Mutating a nanobody against a GRAM domain-containing protein

A single arginine stands out among the many small and hydrophobic side chains of the site studied here, on a GRAM domain-containing protein from Bacillales. A nanobody directed at this site was mutated step by step, and each variant was compared with the running best. All structures and outcomes were model predictions, and none was tested experimentally.

Target sequence (possibly one domain of the protein): MVVSLEVGENFLVEKTPANLFKGLEAVGGHLTITDKRLIFKAHKLNIQGGTTEILFSDIASIDKASTLKIIPNRMIVKMKDGKEYKFVVYKRDKLVQLITDQLQ

Starting nanobody: QVQLQESGGGLVQPGGSLRLSCIASGRTSNSLLFGWFRQVPGKERTFVSGINWSFGSTYYVNSVKGRFTISRDRAKNTVYLQMNSLKPEDTAVYYCAAIDLVTEKAYWGQGTQVTVSS

A model of the two together, with the target as the first chain:
Amino acid sequence: MVVSLEVGENFLVEKTPANLFKGLEAVGGHLTITDKRLIFKAHKLNIQGGTTEILFSDIASIDKASTLKIIPNRMIVKMKDGKEYKFVVYKRDKLVQLITDQLQ
Amino acid sequence: QVQLQESGGGLVQPGGSLRLSCIASGRTSNSLLFGWFRQVPGKERTFVSGINWSFGSTYYVNSVKGRFTISRDRAKNTVYLQMNSLKPEDTAVYYCAAIDLVTEKAYWGQGTQVTVSS
Repeated sequence: MVVSLEVGENFLVEKTPANLFKGLEAVGGHLTITDKRLIFKAHKLNIQGGTTEILFSDIASIDKASTLKIIPNRMIVKMKDGKEYKFVVYKRDKLVQLITDQLQ
Repeated sequence: QVQLQESGGGLVQPGGSLRLSCIASGRTSNSLLFGWFRQVPGKERTFVSGINWSFGSTYYVNSVKGRFTISRDRAKNTVYLQMNSLKPEDTAVYYCAAIDLVTEKAYWGQGTQVTVSS
């Protein structure tokens, strides 16, 4: 579960705080962004597994969203297979831009 | 359920400072965002500042950025708003809110009056 980079892979953002929505919970953890993938690691050691990996090659698009239509703190990662990952993040615009740049 | 109690409002001259406090009781969780809103009579409440309870990231409207600082003390279940360089347009009732990030349900305090007058 430690982030191990592939040859030629570089960190863009390391361990930025985030929540990942899983069912009725906004699970707290850290998000790492490389030039190839997103890696979310939950704070809590849980039996469900605490790591979510999203390859950029599997992403269809990334959208911005807000809490209460006011607070610009959400991003939605839409997968090519139709699945969505919803995050609450710090510096949402910067993270969305970084990911969008990698999808091109 | 979360219950909120604000304090620290008052009358202050332009350029002055105030520190608002919001004490939370009941069930707090890492899925909460705490915020300050303000309301001028006859208008809707407007967002001022917010803080993610779990990781402490902060949000501000442009009109207060650089003048107001939101912070939290998790041990005391308290959120603060330090207001510096106050202007007459900051006059309002200030409300603390706790917002559930999943449901977006908001829990509100009773409000505290801030008046900035020469």

Residues are numbered sequentially along each chain, not by an antibody scheme, and all mutations were in the nanobody. At the start, its CDR2 lay against the target's Pro17, Ala18, Asn19 and Tyr90, while CDR3 spanned Leu24 to Ala26, Leu68, Val88 and the arginine, Arg74. Framework residues Phe37 and Phe47 met the target's Ile70.

The first step, Y59H, replaced a CDR2 tyrosine that rested on the target's Asn73 and hydrogen bonded to the Val89 backbone. The Y59H form was predicted to perform better than the starting design and became the running best. Histidine lay against target Ile71 instead, so the shorter ring may have fitted well enough to outweigh the lost bond.

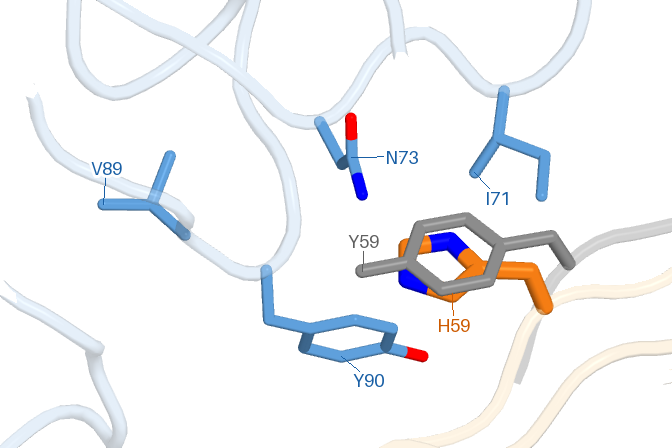
Y59H beside target Ile71, Asn73 and Val89, with the old side chain in gray, the new one in orange and target residues in blue. Each close-up shows one of several predicted models, with close polar atoms joined by dashes; the description keeps to bonds found in a majority of the models.

F55L changed a CDR2 ring that touched the target's Pro17, Ala18 and His43. The mutation was predicted to spare affinity, and the running best stood. Leucine kept Pro17 and Ala18, apparently enough hydrophobic contact here, although the His43 contact and the salt bridge from nanobody Glu104 to Arg74 disappeared.

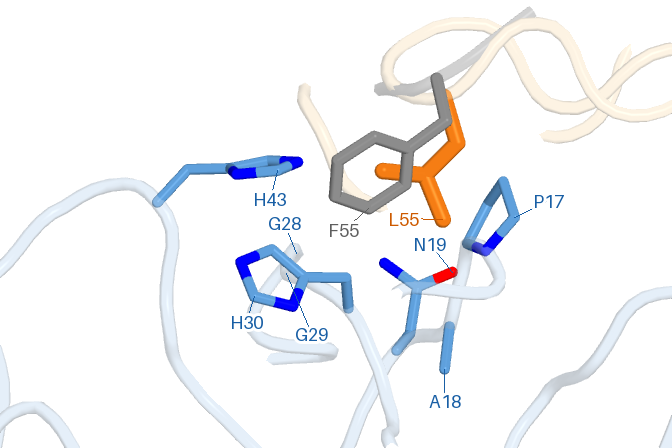
F55L near target Pro17, Ala18 and His43.

N30S/H59Y altered Asn30 in CDR1, which grazed the target's Asn19 and Ala26, and exchanged His59, on Ile71, for the original tyrosine. Scored against the running best, its predicted binding was judged worse. Ser30 formed hydrogen bonds with Asn19 and Ala26, and Tyr59 regained its former partners. These gains did not explain the decline, though undoing Y59H may have contributed.

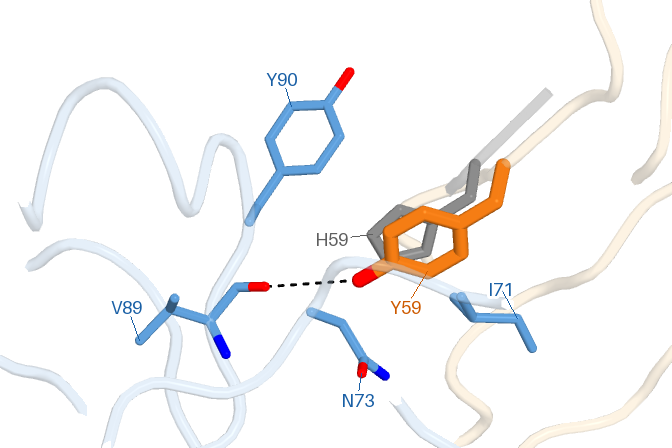
H59Y beside target Ile71, Asn73 and Val89.

F55Q/I99S put polar side chains in place of Phe55, on the target's Pro17, Ala18 and His43, and CDR3 Ile99, on Leu68. This form was predicted to perform far worse than the running best. It could not be placed reliably on the target. Losing two hydrophobic contacts was a plausible cause, but their shares could not be separated.

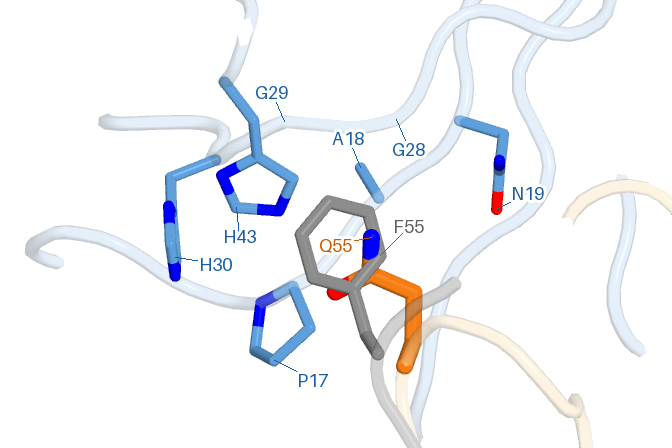
F55Q near target Pro17, Ala18 and His43.

N30L revisited the asparagine that lightly touched the target's Asn19 and Ala26. The mutation compromised predicted affinity. Leucine only brushed Asn19, and probably found too little hydrophobic surface to bury itself against.

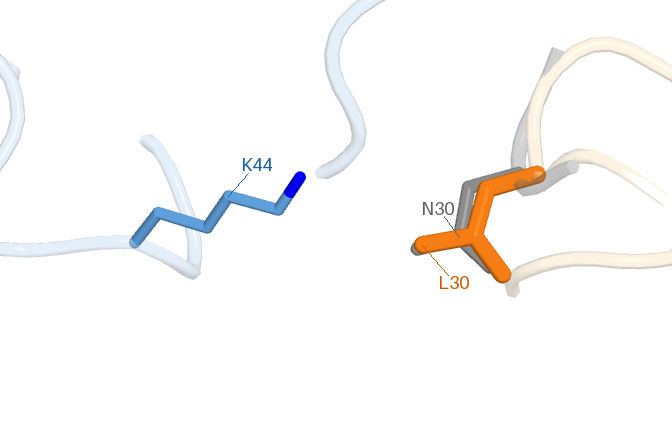
N30L with target Lys44.

S31F replaced a CDR1 serine that hydrogen bonded to the backbone of target Ala26. The variant's modelled binding was judged far worse. The ring lay on Ala26 and Val27 but could not supply that bond, and nanobody Leu101 lost target Val88, suggesting that the bulk disturbed neighbouring packing.

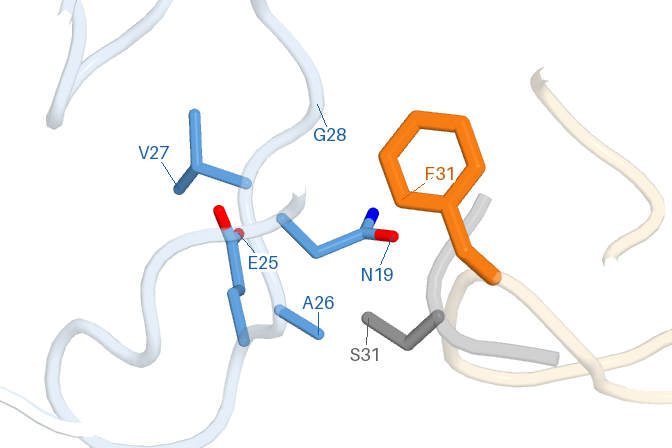
S31F beside target Ala26 and Val27.

S57W enlarged a CDR2 serine resting on the target's Tyr90. The S57W form was expected to perform far worse than the running best. Tryptophan reached Pro17, Ala18 and Val88 to Tyr90, but nanobody Asn52 lost its hydrogen bond to Asn19, and Leu101 left Ala26 and Val88. The indole seemed to gain its contacts by displacing more useful ones.

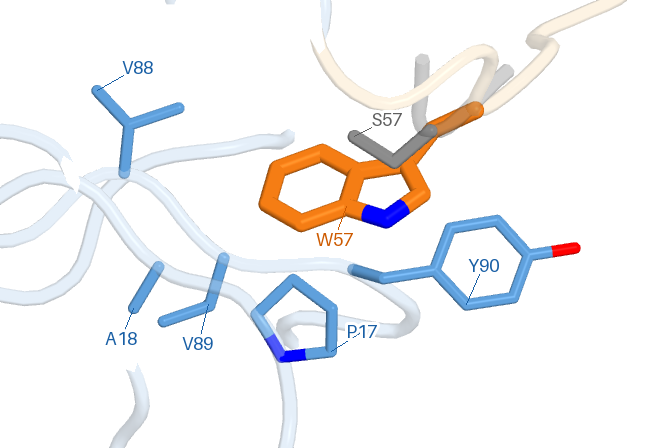
S57W among target Pro17, Ala18, Val88, Val89 and Tyr90.

L33W changed a CDR1 leucine in contact with the target's Ile71. The mutation was predicted to compromise affinity. Tryptophan found no additional partner, while nanobody Glu104 lost target Thr67, so the extra volume may only have strained the fit.

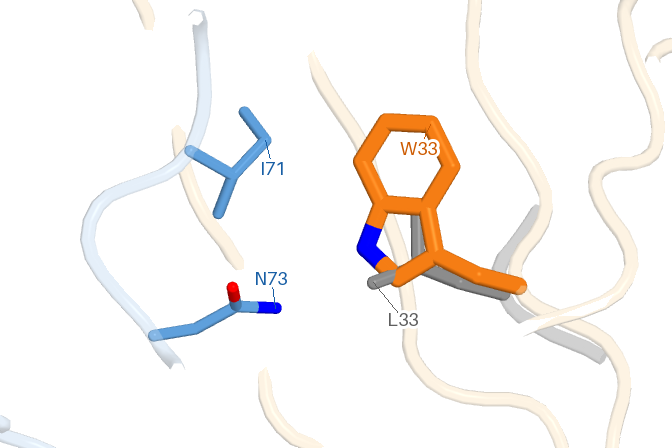
L33W near target Ile71 and Asn73.

E104Y removed a CDR3 glutamate that lay along the target's Thr67 and Leu68, hydrogen bonded to the Leu68 backbone and formed a salt bridge with Arg74. Its computed binding was judged far worse, and no dependable arrangement of the complex emerged. A large neutral ring presumably could not replace the carboxylate's combination of charge and hydrogen bonding.

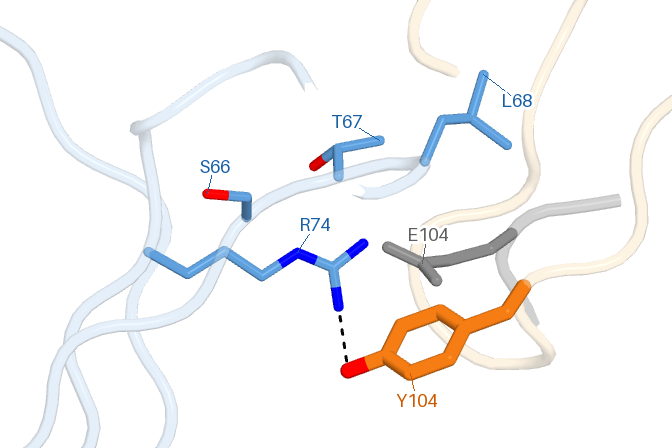
E104Y near target Thr67, Leu68 and Arg74.

N52K replaced the CDR2 asparagine that hydrogen bonded to the target's Asn19. This form was predicted to perform far worse than the running best, and its position on the target was uncertain. Lysine was probably too long, and its charge too costly to bury, where a compact amide had served.

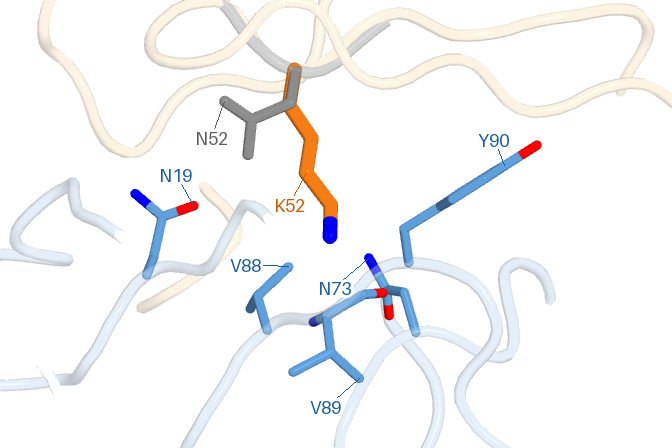
N52K, laid onto the earlier design's pose, near target Asn19, Asn73 and Val88.

S57G/L101M changed Ser57, on the target's Tyr90, and CDR3 Leu101, which touched Ala26 and Val88 and bonded through its backbone to Arg74. The pair boosted predicted affinity, and both mutations joined Y59H in the running best. Met101 kept Val88 and the backbone bond. Gly57 scarcely met Tyr90, which nanobody Phe55 now reached. Glycine may have made room for that ring, or flexible methionine may have fitted better; neither was tried alone.

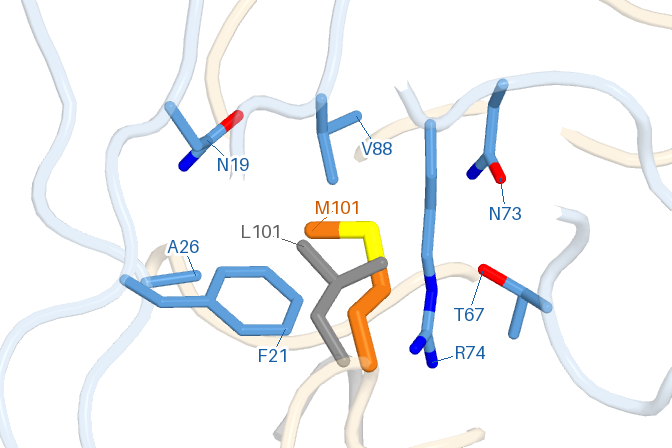
L101M among target Ala26, Arg74 and Val88.

S54G removed a CDR2 side chain that skimmed the target's Asn19 and Gly28. The variant's predicted binding was judged far worse. Glycine made no lasting contact, Phe55 picked up target Asn19, and Val102 lost target Phe21. Such modest changes hardly explained so large a decline, though glycine may have loosened the loop.

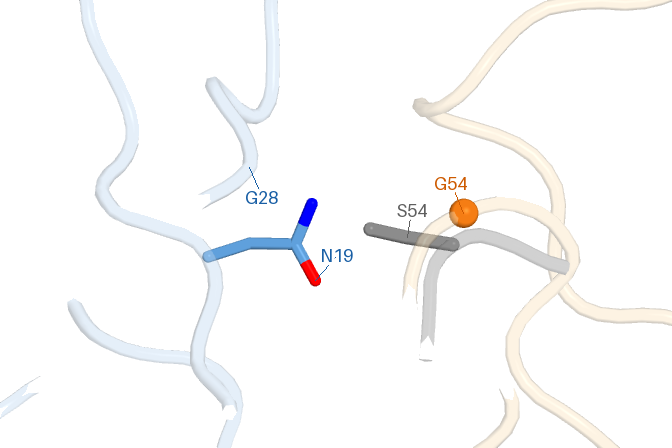
S54G near target Asn19 and Gly28.

F55L was then tried again, with Phe55 now touching the target's Pro17, Ala18, Val88, Val89 and Tyr90. This time the form was predicted to perform worse than the running best. Leucine missed both valines and touched Asn19; nanobody Gly57 gained a backbone bond to Tyr90, while Asn30 lost one to Asn19. The ring had apparently become harder to replace once it bridged two stretches of the target.

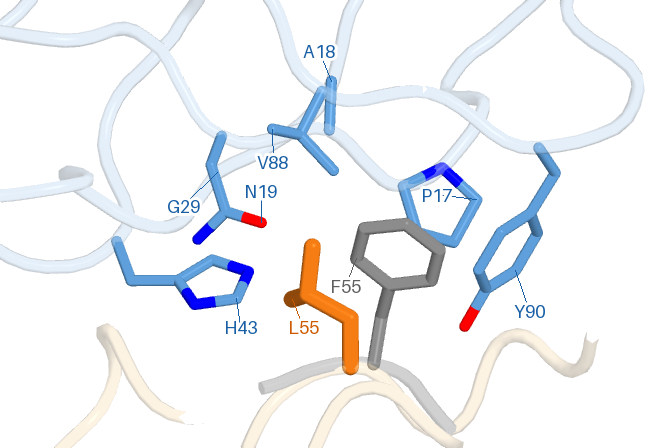
F55L among target Pro17, Ala18, Asn19, Val88 and Tyr90.

S31D/I99L altered Ser31, which touched and hydrogen bonded to the target's Ala26, and Ile99, on Leu68. The mutations severely compromised predicted affinity, leaving no trustworthy model of the complex. Aspartate may have been repelled by target Glu25, or leucine's different branching may have fitted poorly.

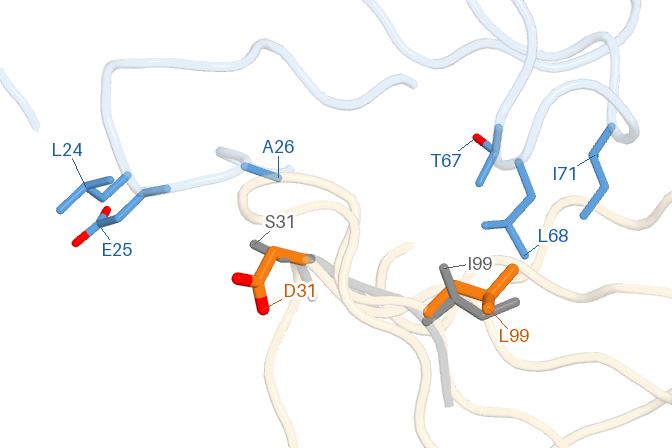
S31D/I99L near target Glu25, Ala26, Leu68 and Ile71.

G57Y/I99L combined the same change at Ile99, on the target's Leu68, with a ring in place of Gly57, at the edge of Tyr90. Its computed binding was judged far worse, and the binding mode was unresolved. Crowding at position 57 would agree with the S57W result, but I99L might also have been responsible.

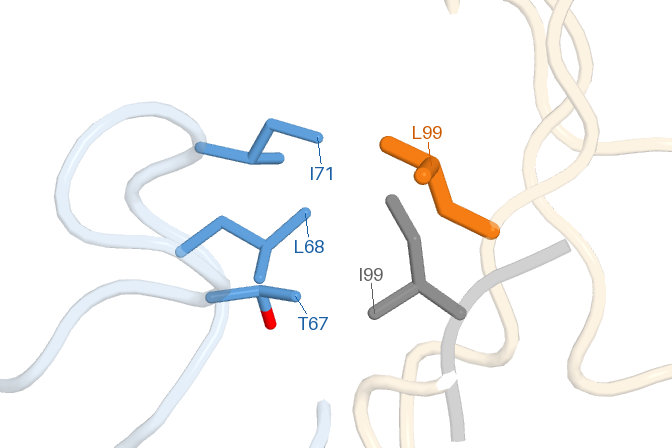
I99L near target Thr67, Leu68 and Ile71.

T58S trimmed a CDR2 threonine in marginal contact with the target's Tyr90. The T58S form was predicted to perform on a par with the running best, which was retained. Serine made the same faint contact, and although nanobody His59 lost target Asn73, the methyl group seemed dispensable.

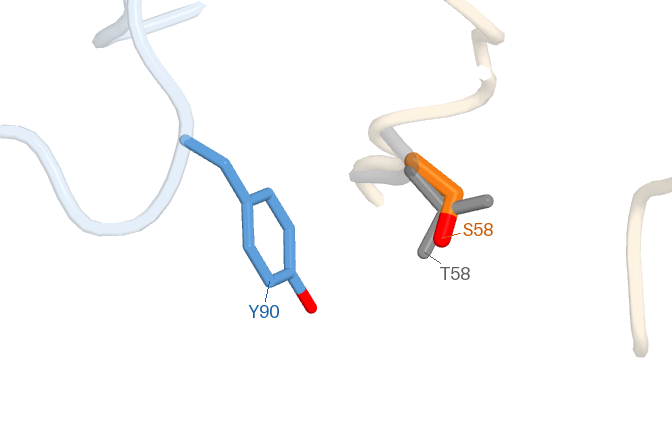
T58S beside target Tyr90.

T28I changed a CDR1 threonine with no persistent target contact. The mutation was expected to spare affinity and was not carried forward. Isoleucine likewise stayed clear of the target, which probably explained the indifference.

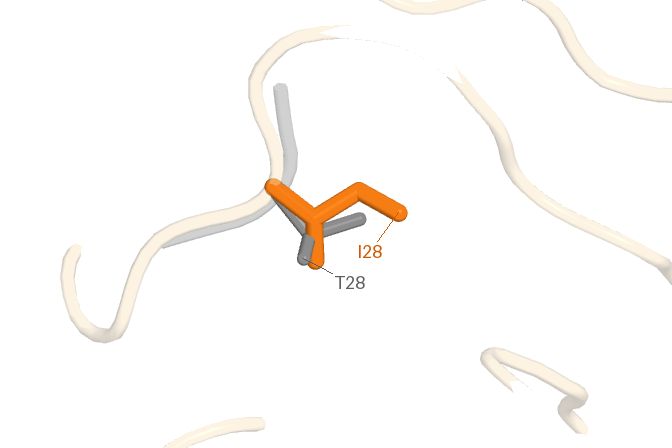
T28I, with no target residue close enough to be drawn.

S54W placed an indole where serine had skimmed the target's Asn19 and Gly28. The variant's predicted binding was judged better, and it became the running best. Tryptophan spread over Asn19, Gly28, Gly29, His30 and His43 and made hydrogen bonds to the Ala18 and Gly29 backbones, while nanobody His59 lost Asn73. The two glycines, lacking side chains, probably offered an open surface for a broad, flat ring.

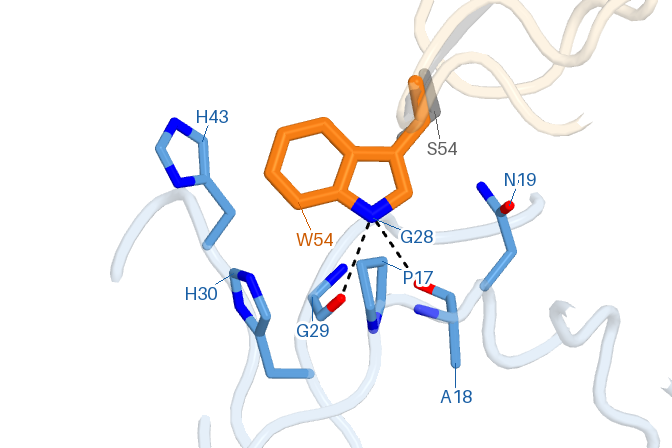
S54W against target Ala18, Asn19, Gly28, Gly29, His30 and His43.

The best design overall carried S54W/S57G/Y59H/L101M. It was predicted to bind far better than the starting nanobody, with a confidently modelled interface.

Final nanobody: QVQLQESGGGLVQPGGSLRLSCIASGRTSNSLLFGWFRQVPGKERTFVSGINWWFGGTHYVNSVKGRFTISRDRAKNTVYLQMNSLKPEDTAVYYCAAIDMVTEKAYWGQGTQVTVSS

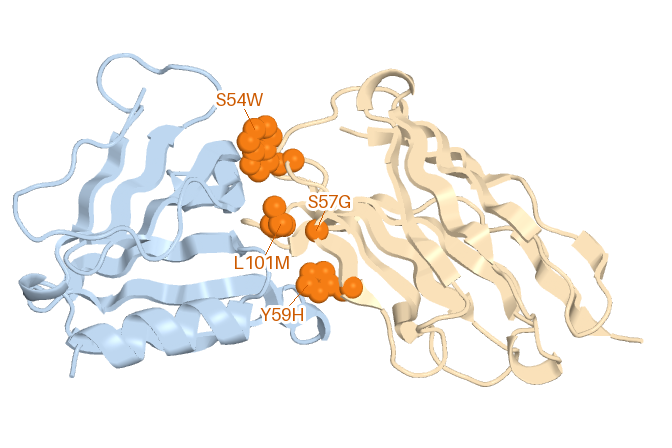
The final complex, with the target in pale blue, the nanobody in pale orange and side chains that differ from the start as orange spheres.

For this target, the predictions favored two aromatic residues in CDR2: tryptophan at 54 over the target's Gly28 and Gly29, and phenylalanine at 55 bridging Pro17 and Ala18 to Val88, Val89 and Tyr90. They also favored compact polar residues, with Ser31 bonding to target Ala26 and Asn52 to target Asn19, and an acidic Glu104 facing Leu68 and Arg74. Histidine was preferred to tyrosine at 59 and asparagine to leucine at 30, while Gly57 and Met101 were supported only as a pair. Hydrophobic Leu33, Phe47, Ile99 and Val102 completed the interface on the target's Ile71, Ile70, Leu68 and Phe21 respectively, although Phe47 and Val102 were never varied and Ile99 never alone. The predictions argued against large rings at 31, 33, 57 and 104, lysine at 52 and glycine at 54. Added bulk was favored where it covered open target surface and left the existing hydrogen bonds intact.